# Side-chain edits in a minibinder against ribosomal protein bL21

The target was the bacterial large ribosomal subunit protein bL21.

Target sequence: MFAIVQAGGRQEKVVPGTVIVVDRIDAEPGSEYTFDRVLLIEQADGAVVTGAPFVKGATVTGVIEKQTQAKKIRVFKTKRRKHFKKAQGHRTQQTRVKVTAING

Starting binder: DEREEELIFEMATLFFNAVEALERAAEQGNKREMDRLYQEAERRFREIAERSGSEKIREVAAKMMKALRAIFERLRRR

Predicted structure:
């Protein structure tokens, strides 16, 4: 049994126990958090429920583990280095959430 | 199986991104772009289903394409 959720600008495949990193959620560590943008659930029997685009009535719950920061974003090309001085670092605030249940 | 889960994830990403792109084009009144986006998404779903050989993947693709078509037709009428 797994779910695919839309977490900010990213899709994440989750099962109970998965830790996902999402854009900052203003909540204390230990708080329960609910993802309600569930794109798809595969049930234990293998049946797949798909949304249009979200599965109605489905949620994924988790617990806030901690707040973190992403590393600075660099704009250099990966294949070969150019002398590019416009790269500016910006640390995106993130939250680690441990998935505890898939409800759907 | 792990390969099937990867394909399901790919399709979910394709589906959501296609819906968002269609909605954006519809907000702009760009019906030609909507048609292009829908046809591209249909082609990509078909390719994934053909590549897989899995009945589960074909079923998921069919369900997603049915939903995408309904969304496209609704947005296109506006």
């Amino acid at each position: 049994m797994f779910a695919i959720v839309q977490a900010g600008g990213r899709q994440e495949k989750v099962v109970p126990g998965t830790v996902i990193v999402v854009d900052r959620i203003d909540a204390e560590p230990g708080s329960e958090y609910t993802f309600d943008r569930v794109l798809l659930i595969e049930q234990a029997d293998g049946a797949v429920v798909t949304g249009a685009p979200f599965v109605k009535g489905a949620t994924v719950t988790g617990v806030i583990e901690k707040q973190t920061q992403a590393k600075k974003i660099r704009v250099f090309k990966t294949k070969r280095r150019k002398h590019f001085k416009k790269a500016q670092g910006h640390r995106t605030q993130q939250t680690r959430v441990k998935v505890t249940a898939i409800n759907g | 199986d792990e390969r099937e889960e990867e394909l399901i994830f790919e399709m979910a990403t394709l589906f959501f991104n296609a819906v968002e792109a269609l909605e954006r084009a519809a907000e702009q009144g760009n019906k030609r772009e909507m048609d292009r986006l829908y046809q591209e998404a249909e082609r990509r779903f078909r390719e994934i289903a053909e590549r897989s050989g899995s009945e589960k993947i074909r079923e998921v693709a069919a369900k997603m394409m049915k939903a995408l078509r309904a969304i496209f037709e609704r947005l296109r009428r506006r």

All complexes here were modelled, so both the structures and the binding outcomes are predictions, not measurements.

## 1. K56M

Binder Lys56, on helix 3, formed a salt bridge with target Glu42 and lay against target Val48. With methionine there, the modelled interaction got much weaker. Met56 only grazed the target's Gly46 and Val48. Methionine has a similar reach but no charge, so losing the ion pair was the likely cost.

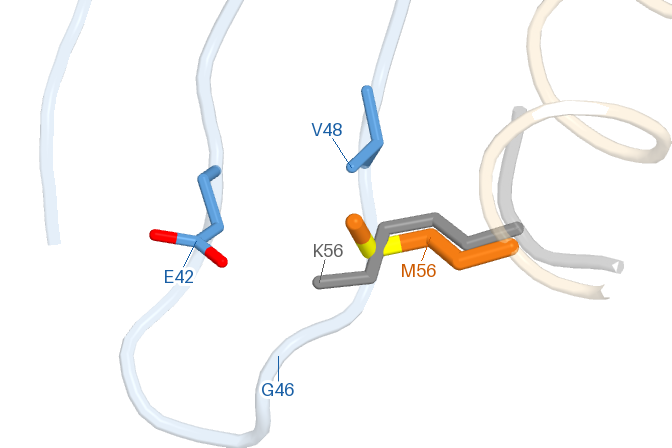
K56M near target Glu42, Gly46 and Val48, with the old side chain gray, the new one orange and target residues blue. In every panel, a dashed line is a polar contact in that particular model; the text goes by what most predictions agree on, which may be fewer bonds.

## 2. I8L

Binder Ile8, on helix 1, rested on target Phe2 and Leu40. The edit was predicted to boost binding, and this mutant became the parent sequence. Leu8 kept both partners and added target Val48, while binder Ala12 gained target Leu40, although two helix 3 contacts lapsed. Leucine branches farther from the backbone, which probably suited this hydrophobic patch.

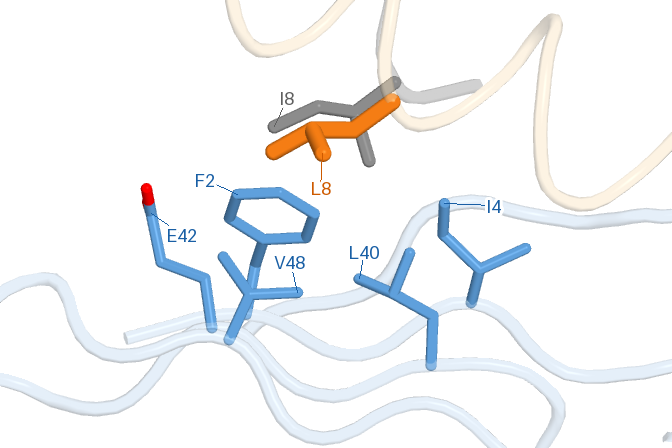
I8L beside target Phe2, Leu40 and Val48.

## 3. F9L+F16T+N17T

On helix 1, Phe9 covered target Ile4, Gln11, Glu12 and Lys13, Phe16 met target Gln6, Leu39, Pro53 and Phe54, and Asn17 brushed target Gln11. The modelled interaction weakened. Leu9 retained only Ile4 and Gln11, Thr16 touched Leu39 and hydrogen-bonded to Gln11, and Thr17 had no lasting partner. The new hydrogen bond apparently could not make up for two missing rings.

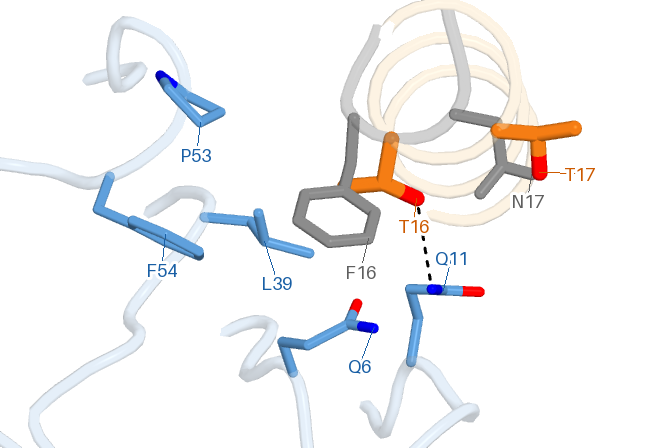
F16T and N17T with target Gln6, Gln11, Leu39, Pro53 and Phe54.

## 4. E5L+L8R

Binder Glu5 touched target Phe2 and paired with target Lys13, though it also sat near the like-charged target Glu42. Binder Leu8 lay on target Phe2, Leu40 and Val48. Predicted binding fell sharply, and the mutant could not be placed reliably. Putting a charge into the hydrophobic patch was a plausible cause, but a salt bridge was removed too.

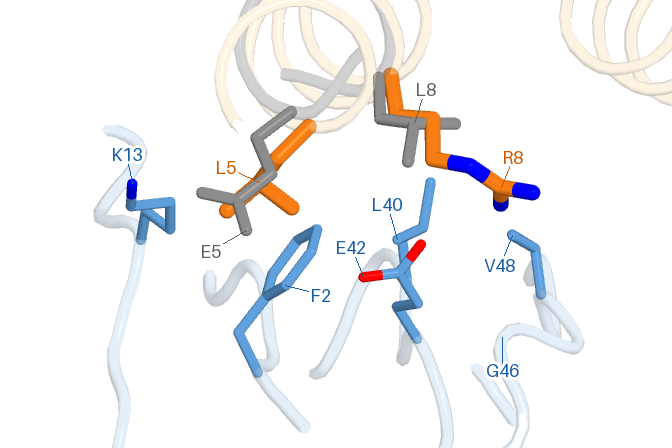
E5L and L8R, overlaid on the parent's pose, near target Phe2, Lys13 and Leu40.

## 5. L8I+A12M+K56N

Binder Leu8 occupied its hydrophobic patch, Ala12 sat against target Ile4 and Leu40, and Lys56 engaged target Glu42, Val48 and the Gly46 backbone. Together, these edits were predicted to diminish binding greatly. No dependable docking emerged. The mutant undid I8L and gave up the charge at 56, and methionine may also have overfilled the space at 12.

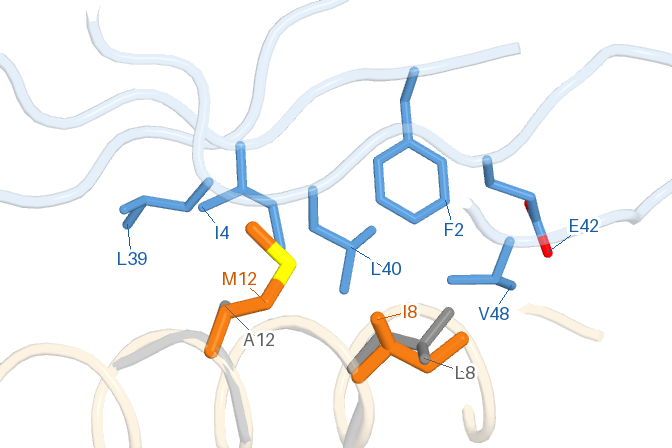
A12M and L8I, superimposed on the parent's pose, with target Phe2, Ile4, Leu39 and Leu40.

## 6. F15M+F16Y+E20M

Along helix 1, Phe15 touched target Ala52 and Pro53, Phe16 touched target Gln6, Leu39, Pro53 and Phe54, and Glu20 had no regular partner. The modelled interaction got stronger, making this the new parent sequence.

Met15 and Tyr16 preserved those contacts, and Tyr16 added a hydrogen bond to target Arg37. Met20 skimmed Pro53, while binder Leu8 lost target Phe2. The tyrosine hydroxyl was an appealing explanation, since it added a polar contact without sacrificing the ring, but no mutant tested F16Y alone.

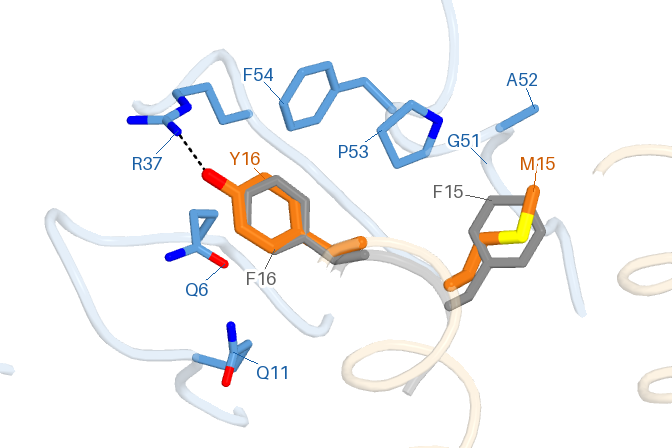
F16Y and F15M with target Gln6, Arg37, Ala52, Pro53 and Phe54.

## 7. F9Y+T13Y

Binder Phe9 spanned target Ile4 and Gln11 through Lys13, and binder Thr13 touched and hydrogen-bonded to Gln11. The two tyrosines were predicted to diminish binding. Tyr9 gained a hydrogen bond to the Gln11 backbone but lost Glu12, and Tyr13 leaned on Gln11 without hydrogen bonding. Two large rings one helical turn apart may have crowded this strand of the target.

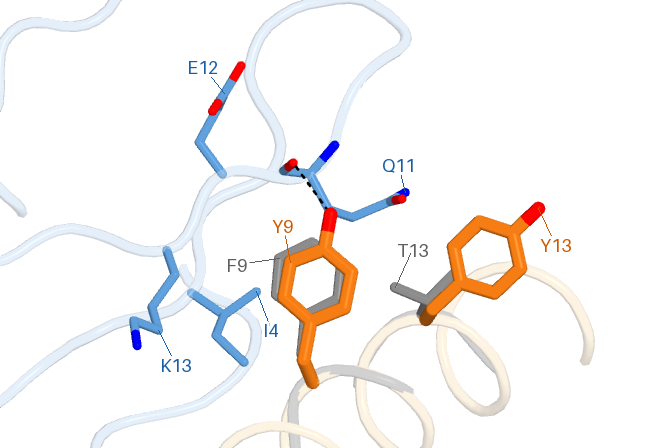
F9Y and T13Y against target Ile4, Gln11, Glu12 and Lys13.

## 8. E5Q+K63G

Binder Glu5 still touched target Phe2 and paired with target Lys13 near Glu42, while Lys63, on helix 3, grazed target Val48 and Thr50. Predicted binding was essentially unchanged, so the parent sequence stayed. Gln5 kept Phe2 and hydrogen-bonded to Lys13, and Gly63 made no consistent contact. Relief from Glu42's repulsion may have offset the lost salt bridge.

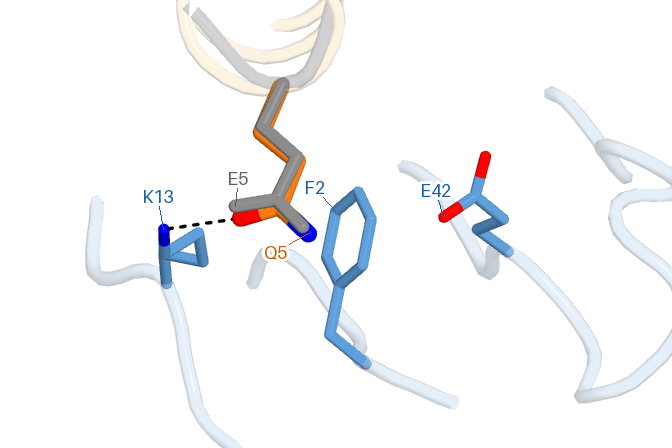
E5Q among target Phe2, Lys13 and Glu42.

## 9. E55R+V60I

On helix 3, Glu55 had no persistent contact and Val60 rested on target Val48. The modelled interaction stayed about level, and neither edit was kept. Arg55 also found no partner, and Ile60 still met Val48, although binder Lys56 lost its contact with that residue. The extra methyl group seemed to offer no net benefit.

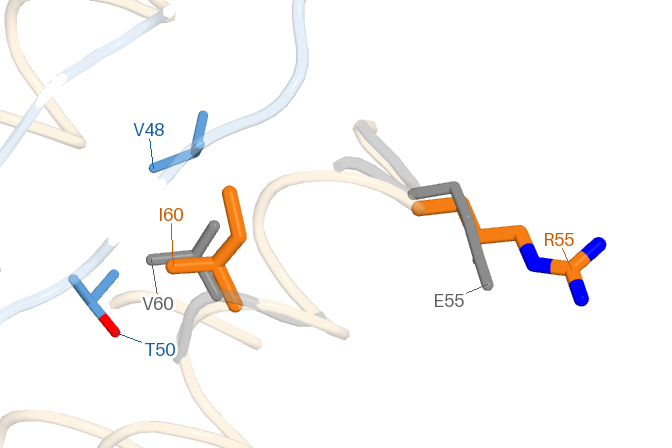
V60I and E55R with target Val48 and Thr50.

## 10. A12L+M20F+K56N

Binder Ala12 now nestled against target Ile4, Leu39 and Leu40, Met20 skimmed target Pro53, and Lys56 held target Glu42, Gly46 and Val48. This mutant's modelled interaction was far weaker, with no trustworthy binding arrangement. As in mutant 5, a larger residue at 12 came with a neutral one at 56, and either could have been responsible.

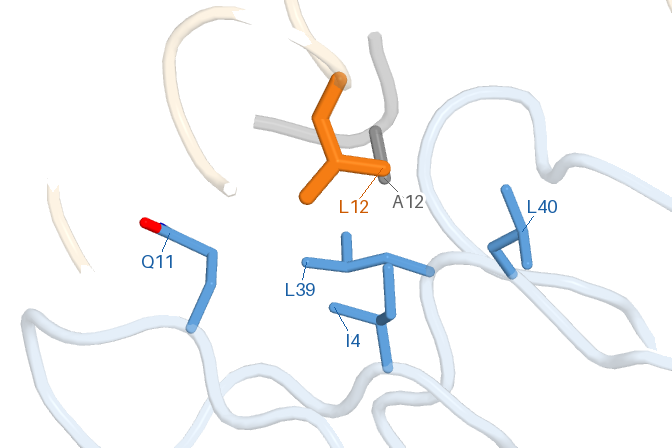
A12L beside target Ile4, Gln11, Leu39 and Leu40.

## 11. F9L+V60D

The binder's Phe9 lay across target Ile4, Gln11, Glu12 and Lys13, and its Val60 touched target Val48. A steep drop in binding was predicted. Leu9 reached only Ile4, while Asp60 stayed against Val48, which binder Lys56 no longer touched. Both the smaller footprint at 9 and a carboxylate pressed against a nonpolar side chain probably hurt.

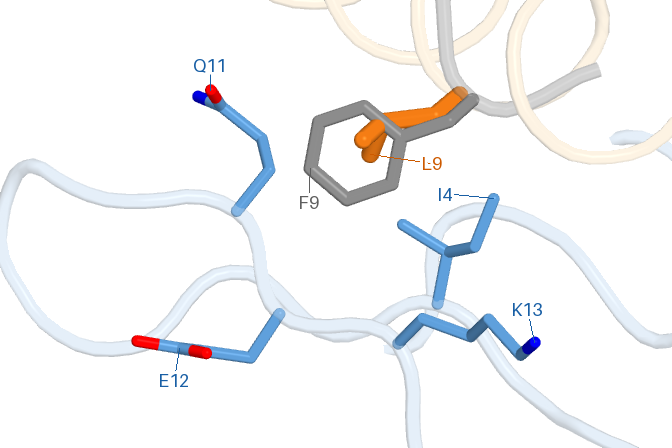
F9L with target Ile4, Gln11, Glu12 and Lys13.

## 12. L8V+K56T+M64S

Binder Leu8 contacted target Leu40 and Val48, Lys56 bridged to target Glu42, and Met64, on helix 3, lay on target Thr50. Shortening all three weakened the modelled interaction severely. Val8 touched target Phe2 and Leu40 but missed Val48, Thr56 lost the salt bridge, and Ser64 hardly reached Thr50. Given mutant 1, the missing charge could explain much of this.

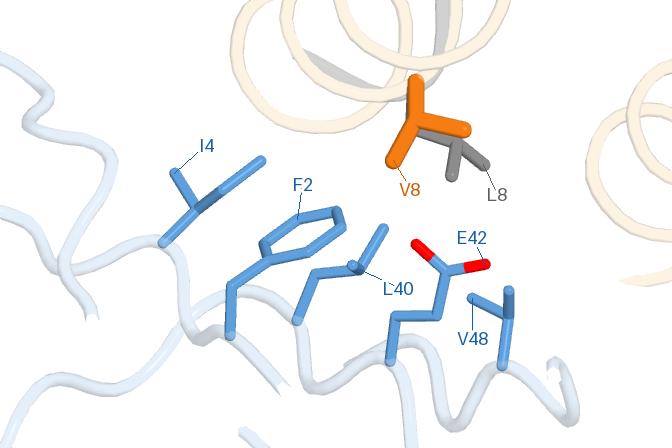
L8V near target Phe2, Leu40 and Val48.

## 13. Y16K+N17Y

Binder Tyr16 contacted target Gln6, Leu39, Pro53 and Phe54 and hydrogen-bonded to target Arg37, while Asn17 brushed target Gln11. These edits were predicted to diminish binding. Lys16 kept the first three partners but lost Phe54 and Arg37, and Tyr17 only glanced off target Gly9 and Gln11. Lysine seemed an incomplete substitute for a ring, and its charge may have been unwelcome near arginine.

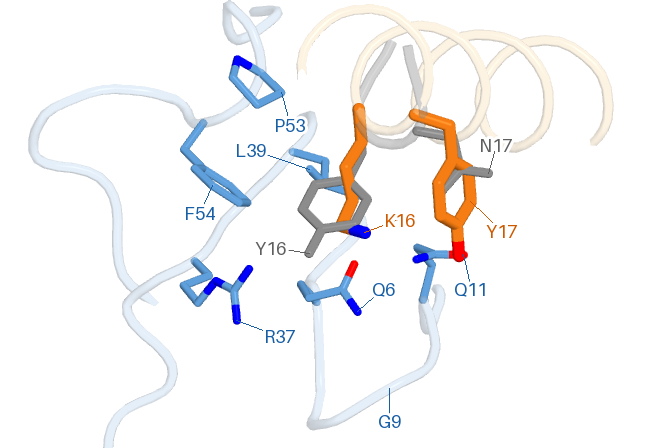
Y16K and N17Y with target Gln6, Gln11, Arg37, Leu39, Pro53 and Phe54.

## 14. F9L+A12K

Binder Phe9 and Ala12 shared target Ile4, with Phe9 extending over target Gln11 through Lys13 and Ala12 facing target Leu39 and Leu40. The modelled interaction became much weaker, and the binder's placement was uncertain. A long, charged side chain probably fitted poorly in alanine's nonpolar niche, though losing the ring at 9 may have contributed.

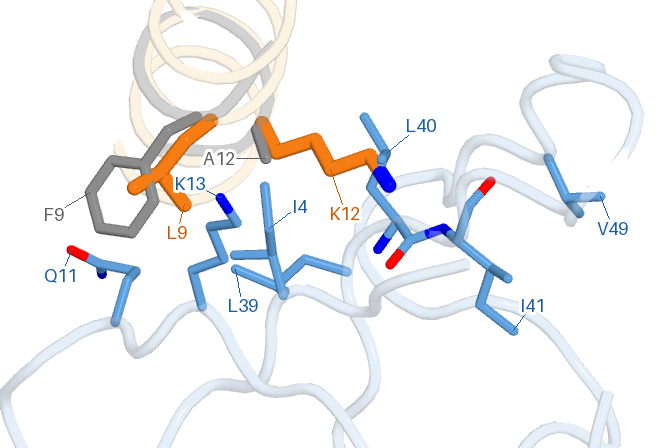
A12K and F9L, laid onto the parent's pose, near target Ile4, Gln11, Leu39 and Leu40.

## 15. T13V

Binder Thr13 rested on target Gln11 and hydrogen-bonded to it. Valine made no appreciable difference to predicted binding, and the parent sequence was retained. Val13, nearly the same shape but without a hydroxyl, still touched Gln11. The hydrogen bond therefore seemed dispensable, which pointed toward bulk or F9Y as the trouble in mutant 7.

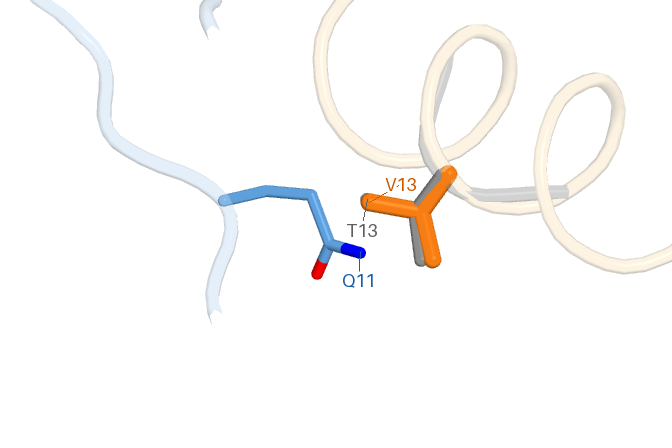
T13V next to target Gln11.

## 16. A12L+Y16N

Binder Ala12 faced target Ile4, Leu39 and Leu40, and one turn along, Tyr16 contacted target Gln6, Arg37, Leu39, Pro53 and Phe54. Binding was predicted to diminish drastically, and no convincing complex formed. Here Lys56 was untouched, which added to the suspicion that position 12 had little spare room, although the ring at 16 was also gone.

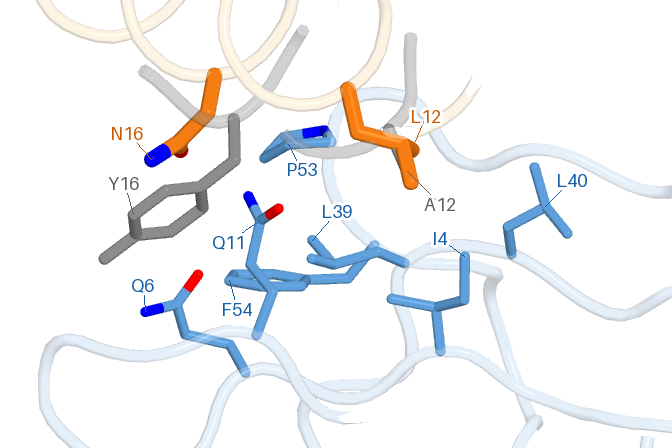
Y16N and A12L, placed on the parent's pose, with target Ile4, Leu39, Leu40, Pro53 and Phe54.

## 17. D1S+V60A

Asp1, at the binder's N-terminus, had no stable contact, and binder Val60 rested on target Val48. The pair was predicted to boost binding, and this mutant became the parent sequence.

Ser1 stayed free, Ala60 lightly touched target Val48 and Thr50, and binder Lys56 gained side-chain packing against target Gly46. A smaller residue at 60 might have let helix 3 settle more comfortably, but the contacts did not clearly explain the gain, and the edits were not separated.

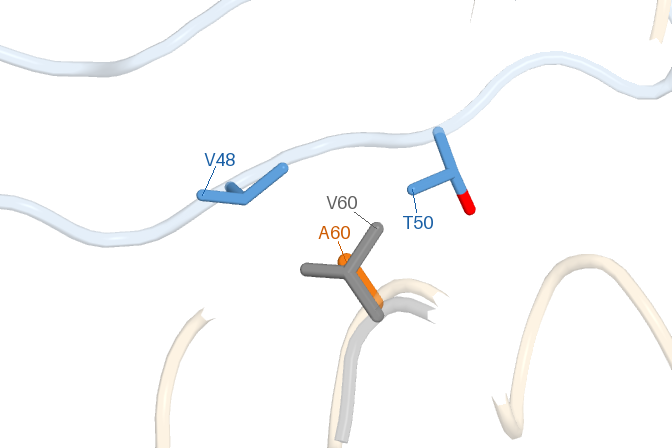
V60A facing target Val48 and Thr50.

## 18. Y16T

Binder Tyr16 still met target Gln6, Leu39, Pro53 and Phe54, with its hydrogen bond to target Arg37. With threonine, the modelled interaction got weaker. Thr16 reached only Leu39. This single edit supported what mutants 3, 13 and 16 had suggested: the site seemed to need an aromatic side chain broad enough to span several target residues.

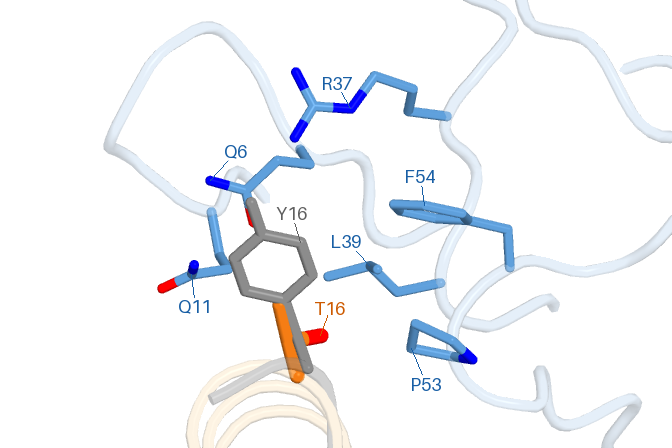
Y16T with target Gln6, Arg37, Leu39, Pro53 and Phe54.

## What the predictions favored

Mutant 17 was the best overall, carrying D1S+I8L+F15M+F16Y+E20M+V60A. Its interface was modelled with confidence, and it was predicted to bind far more strongly than the starting binder.

Final binder: SEREEELLFEMATLMYNAVMALERAAEQGNKREMDRLYQEAERRFREIAERSGSEKIREAAAKMMKALRAIFERLRRR

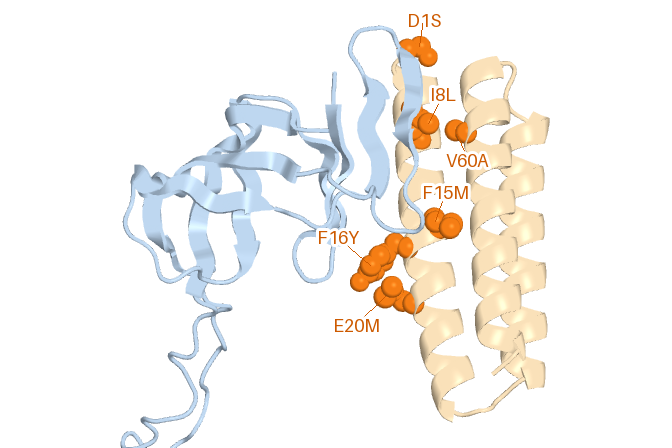
The final complex, with the target pale blue, the binder pale orange and side chains changed from the start as orange spheres.

On binder helix 1, the predictions favored leucine at 8 against target Leu40 and Val48, and an aromatic ring at 16, where tyrosine also reached target Arg37. They also favored keeping Phe9 across target Ile4 and Gln11 through Lys13, and tiny Ala12 against target Ile4, Leu39 and Leu40, though neither was edited alone. Met15 covered target Ala52 and Pro53, and position 13 accepted threonine or valine.

On helix 3, the clearest preference was for Lys56, paired with target Glu42. Position 60 took alanine, valine or isoleucine, while Met64 and Ile71 lay on target Thr50 and Ala52. The edits to avoid, according to the models, were neutralizing Lys56 and removing the ring at 16. On the less certain evidence of combined edits, so were shrinking Phe9, enlarging Ala12 and placing a charge at 8, 12 or 60.